Fitting a helical minibinder to a DUF433 domain-containing protein

The site on this DUF433 domain-containing protein, from the Bacteroidota/Chlorobiota group, posed a problem of mixed chemistry. Aliphatic and aromatic side chains lay among charged ones, so a binder had to cover nonpolar surface while leaving the charges paired or hydrated. Every structure and binding outcome described here came from computational prediction, not measurement.

Target sequence: MTARQSIQIDPEVLGGTPVFSGTRVAIQTLFDYLETSSLNDFLEGYPSVSREQAETVIELASKLLNTFSTEYEGVA

Starting binder, 70 residues in two helices: SELSEKIRKLRKMLRKIERQIEELIEKYRENEEDDEEAERILETIIGKYYLAMKISKRIRELKKEKAAQQ

Predicted structure:
Amino acid sequence: MTARQSIQIDPEVLGGTPVFSGTRVAIQTLFDYLETSSLNDFLEGYPSVSREQAETVIELASKLLNTFSTEYEGVA
Amino acid sequence: SELSEKIRKLRKMLRKIERQIEELIEKYRENEEDDEEAERILETIIGKYYLAMKISKRIRELKKEKAAQQ
Repeated sequence: MTARQSIQIDPEVLGGTPVFSGTRVAIQTLFDYLETSSLNDFLEGYPSVSREQAETVIELASKLLNTFSTEYEGVA
Repeated sequence: SELSEKIRKLRKMLRKIERQIEELIEKYRENEEDDEEAERILETIIGKYYLAMKISKRIRELKKEKAAQQ
């Protein structure tokens, strides 16, 4: 899946906050869950989000974090 | 303290990333017609959200470490 297939930005949905496409679930919520819990727990709590959408977002985030590695390493 | 200073720096960095996300959302809306650029902007937004989460986690860890010193 592409980023544009997985998430949407629509001013009518949560004031334009990025959400999973076809839902009102913010992508921030996924990352909050990943901090303290698991992907399976997130999907159980937010069944309107497909596993494929969530896995695409996680995969994209992981690849781009490597791109930002210098900035992140300076944080640590 | 060193922990308090590190926490302050991380909070400042987190606020900068939050501002960058807002700017990227605006840029996305201005570039929706350009499929390649729009896709690239969304990928960057996703990456910034993930970085923000990692920083938030690090702040929480340092706050626990600071509290444990008492």

Each mutant was made from the parent, the best design so far, and compared with it. Target residues are always labeled as such; all others belong to the binder.

1. Y28N in helix 1 and K57P in helix 2 greatly reduced predicted binding. The new residues still touched target I9 and E35, respectively, but E32 lost its backbone hydrogen bond to target R4. Proline probably strained the helix, and asparagine offered less nonpolar surface; either could have been responsible.

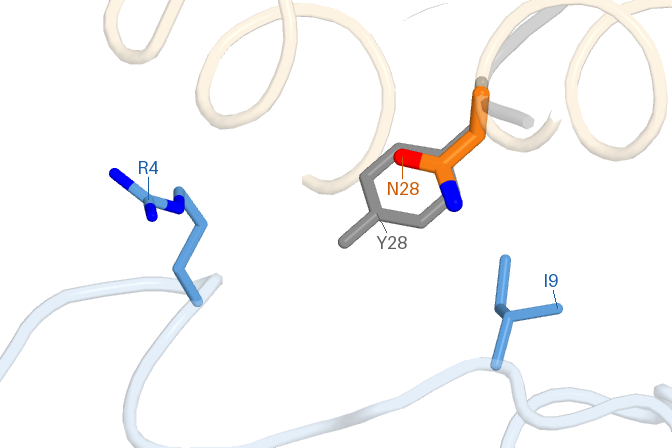
Y28N near target R4 and I9, with the old side chain gray, the new one orange and target residues blue. Dashes in these pictures mark polar contacts in a single prediction; the text goes by what most predictions agree on, which may be fewer bonds.

2. The mutant with E32I in the loop and Y49F in helix 2 was predicted to bind far worse. Position 32 kept its backbone hydrogen bond. Y49 had rested against target P18, I27, Q28 and F31, whereas phenylalanine lost the latter two. The hydroxyl may have helped seat the ring, although E32I could also have contributed.

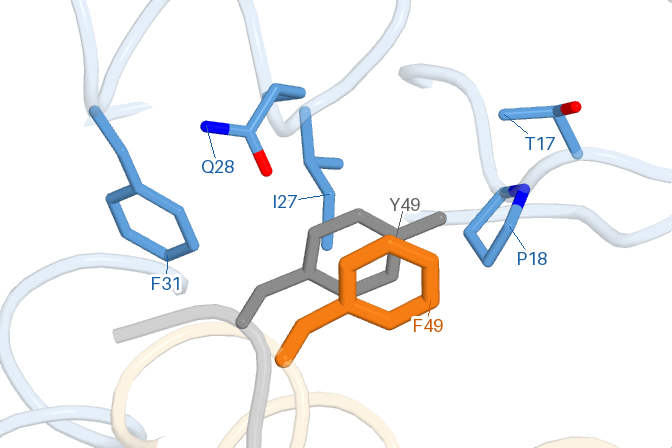
Y49F beside target P18, I27, Q28 and F31.

3. Y49N alone reduced predicted binding. Asparagine reached target I27 and F31 but no longer P18 or Q28, suggesting that a small polar side chain could not span this patch as tyrosine did.

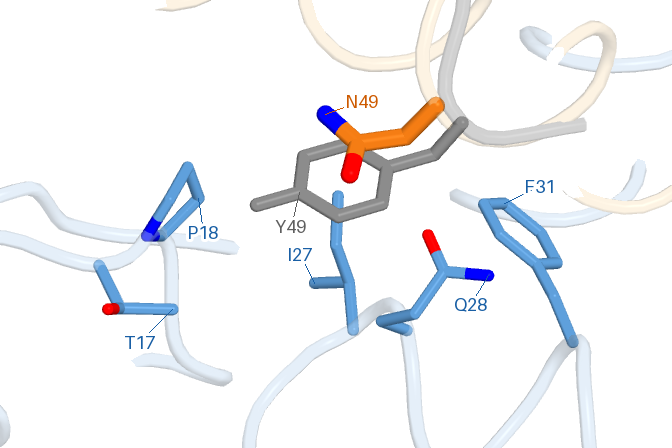
Y49N beside target P18, I27, Q28 and F31.

4. Y28F with G47A improved predicted binding, and both mutations entered the parent. Position 28 still lay against target I9. In helix 2, glycine had only grazed target L64 and F68, while alanine settled against both; S56 also gained a hydrogen bond to target E35. The added methyl plausibly filled a gap and steadied the helix, though this mutant did not separate the two mutations.

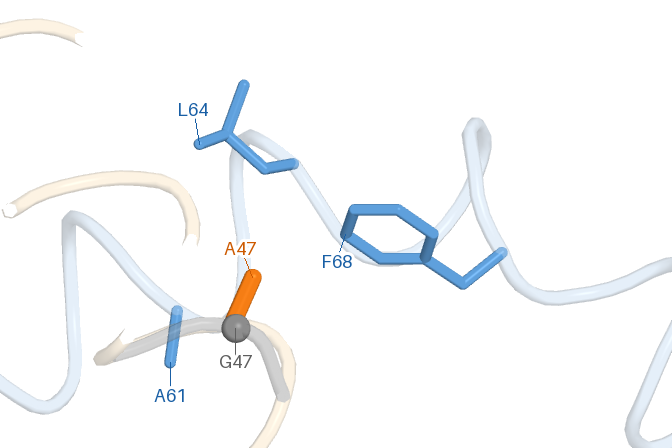
G47A with target A61, L64 and F68.

5. T44D and R60A, both in helix 2, were expected to hurt binding severely. Alanine removed the salt bridge from R60 to target E35, although K54 formed one instead. T44 had brushed target L64 and F68; aspartate brushed only the leucine. Both the lost arginine and a charge beside nonpolar surface were plausible costs.

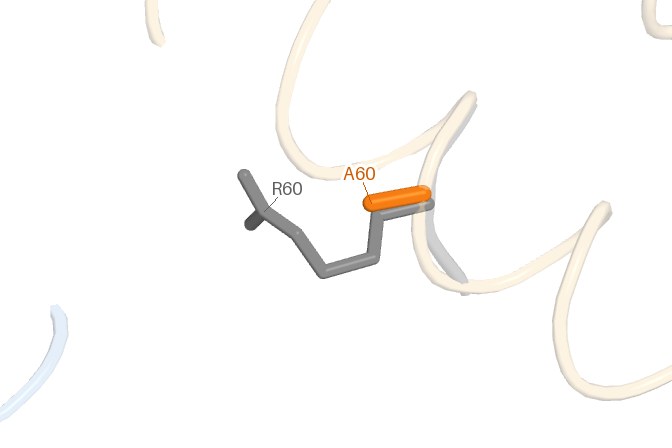
R60A, with the old binder laid onto the new pose and no target residue near enough to draw.

6. Combining K16N in helix 1 with M53L in helix 2 sharply reduced predicted binding. Position 16 lost a faint contact with target E71. M53 had covered target F31, L34 and E35, but the replacement missed target L34, and the S56 hydrogen bond disappeared. Branched leucine may have lacked methionine's reach.

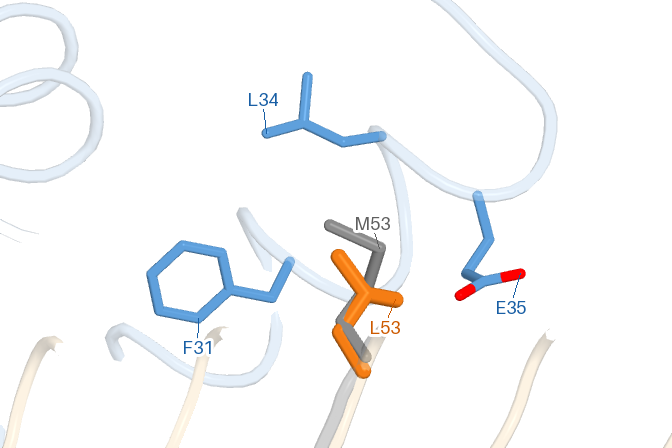
M53L with target F31, L34 and E35.

7. The F28Q, R58M mutant was expected to be a much weaker binder. Glutamine scarcely reached target I9, and the E32 and S56 hydrogen bonds were lost. Position 58 in helix 2 had no lasting target contact before or after, making loss of the nonpolar ring the likelier cause.

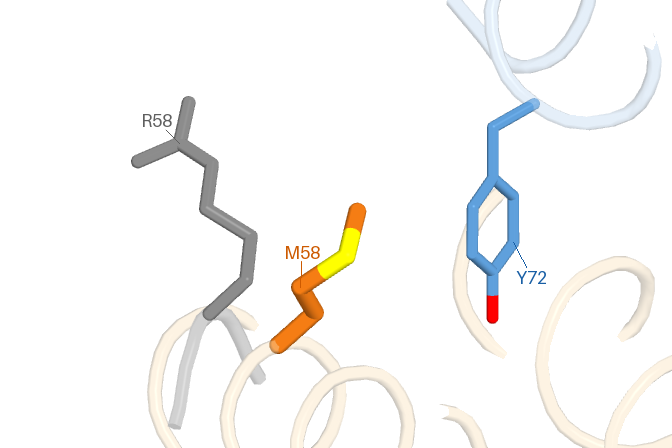
R58M with target Y72.

8. With M13I in helix 1 and R60I, the design was predicted to bind worse. Contacts from position 13 to target E71 and V75 became marginal. I60 still touched target E35 but could not pair with its charge, and the S56 hydrogen bond vanished, possibly leaving that carboxylate poorly compensated.

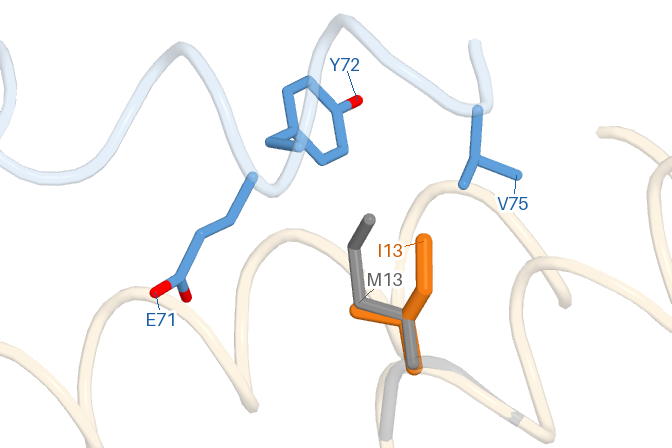
M13I near target E71, Y72 and V75.

9. I25M in helix 1, together with E32A, greatly reduced predicted binding. Methionine retained target I9 and P18, and alanine kept the backbone hydrogen bond, so local contacts did not explain the result. Elsewhere, I46 lost target V57, Y49 lost target Q28 and S56 lost its hydrogen bond, suggesting a shifted fit.

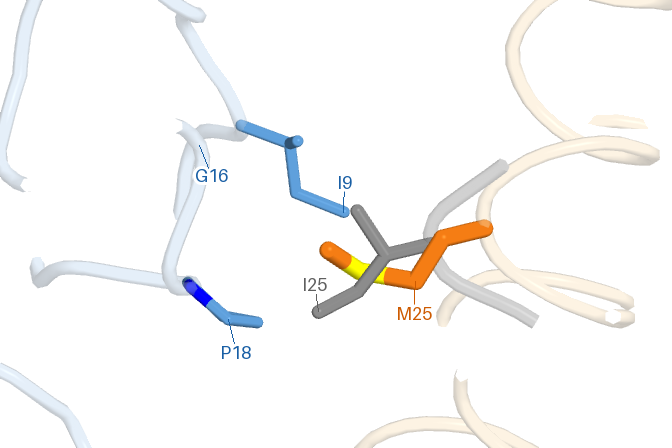
I25M with target I9, G16 and P18.

10. Y50L in helix 2 was expected to hurt binding greatly. Tyrosine had contacted target F31, A61 and L65; leucine lost the last of these. Contacts also rearranged elsewhere, with F28 leaving target I9 and I25 leaving target P18. The large ring apparently helped position the whole binder.

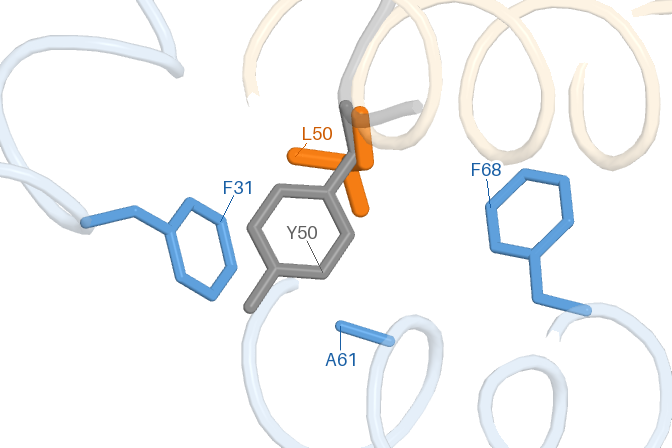
Y50L near target F31, A61 and F68, with the old binder laid onto the new pose.

11. The mutant carrying I46K and R58L in helix 2 was predicted to bind far worse. It could not be placed reliably on the target, so its contacts were unknown. I46 had nestled among target I7, V57, L60 and A61, a hydrophobic pocket where burying lysine's charge would probably be costly.

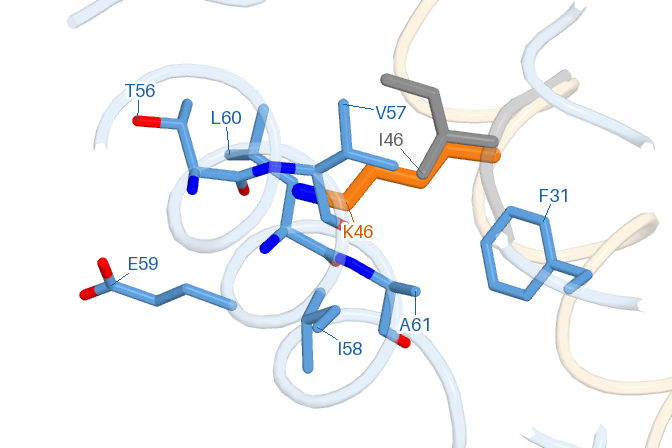
I46K near target F31, V57, L60 and A61, with the mutant laid onto the parent's pose.

12. M13L with L51K in helix 2 left predicted binding essentially unchanged, and the parent was kept. Position 13 let go of target E71 and V75, and position 51 of target F68 and Y72. These contacts near the target's C terminus seemed dispensable, which pointed toward R60I as the cost in mutant 8.

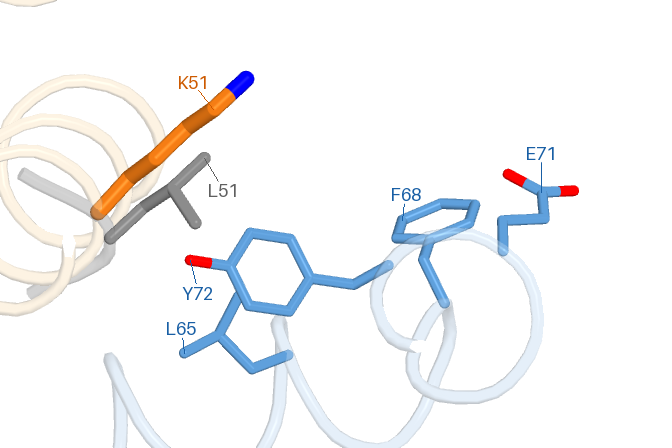
L51K near target L65, F68, E71 and Y72.

13. Y50V greatly reduced predicted binding. Valine still touched target F31, A61 and L65, but, as with Y50L, I25 lost target P18 and I46 lost target V57. Reaching the same neighbors was apparently no substitute for tyrosine's size and shape.

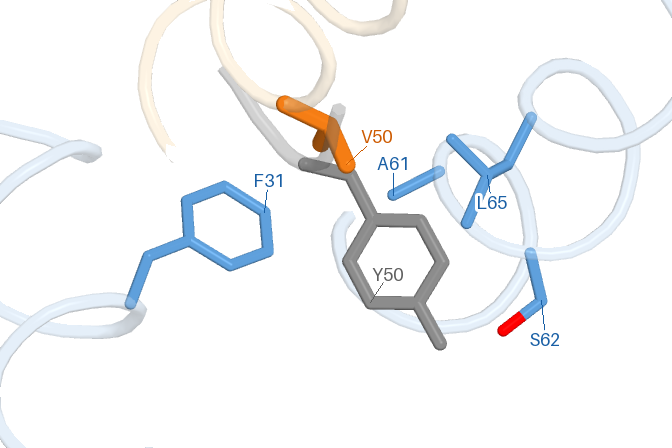
Y50V with target F31, A61, S62 and L65.

14. R29M in helix 1 and I55T in helix 2 were together expected to help binding, and both were carried forward. Methionine, like arginine, lay against target P11, while threonine loosened position 55's contact with target Y72. K16 gained a salt bridge to target E71. An uncharged side chain may have suited the nonpolar proline ring better, but neither mutation was tested alone.

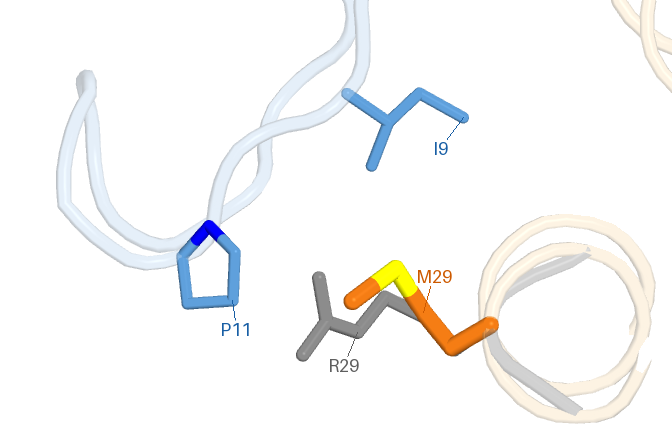
R29M beside target I9 and P11.

15. The I46L mutant was predicted to bind better and became the parent. Leucine kept the contacts with target I7, V57, L60 and A61, while L51 gained target S69 and M53 gained target L34. Moving the side chain's branch point probably let helix 2 sit more snugly while keeping the pocket nonpolar.

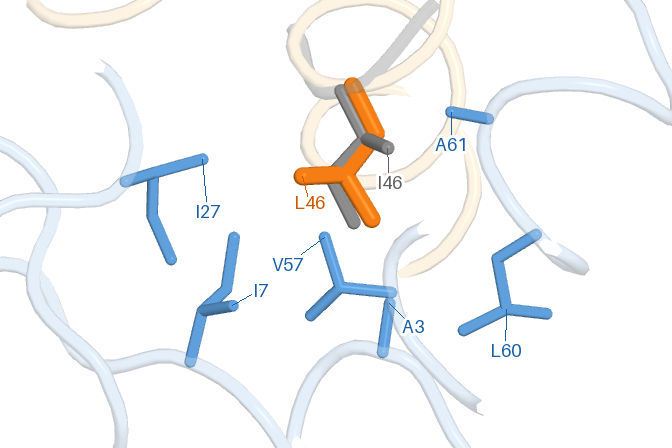
I46L among target I7, V57, L60 and A61.

16. The reversion F28Y left predicted binding about the same and was not adopted. Either ring rested on target I9, so the hydroxyl seemed unimportant here. This suggested that G47A had supplied the gain in mutant 4.

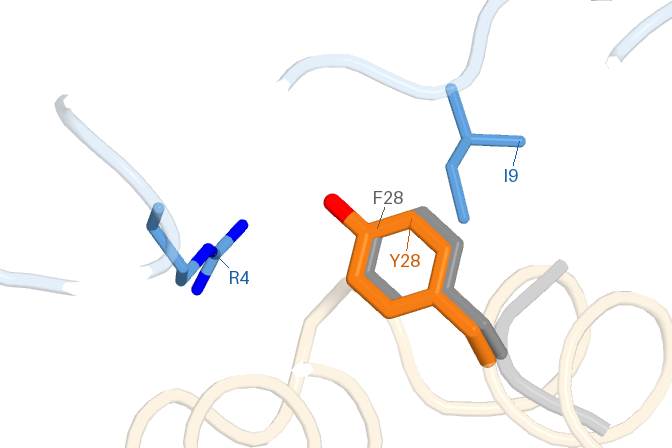
F28Y near target R4 and I9.

The best design was mutant 15, which carried Y28F, R29M, I46L, G47A and I55T and was expected to be a much stronger binder than the starting design.

Final sequence: SELSEKIRKLRKMLRKIERQIEELIEKFMENEEDDEEAERILETILAKYYLAMKTSKRIRELKKEKAAQQ

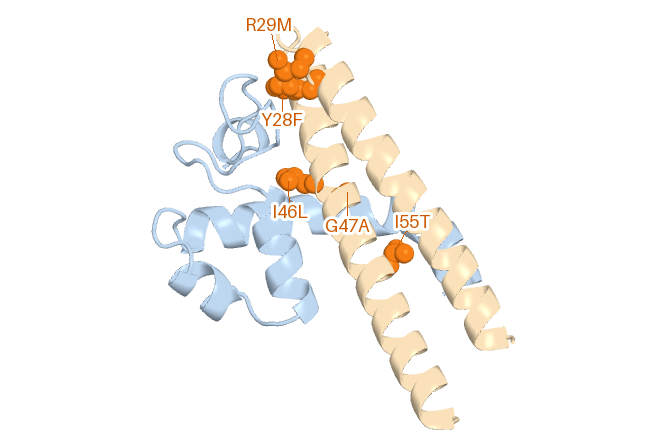
The final complex, with the target pale blue, the binder pale orange and side chains that differ from the start as orange spheres.

For this target, the predictions favored a closely fitted hydrophobic face on helix 2: leucine at 46 in the pocket around target V57, alanine at 47 against target L64 and F68, and tyrosines at 49 and 50 around target F31. On helix 1, either phenylalanine or tyrosine at 28 suited target I9. Less certainly, because the evidence came from paired mutations, they favored methionines at 29 and 53 and arginine at 60 opposite target E35. D35 and E39 made polar contacts with target R4 but were never varied. The predictions argued against smaller side chains at 49 and 50, and probably against charge at 44 or 46, a polar amide at 28, or proline within helix 2.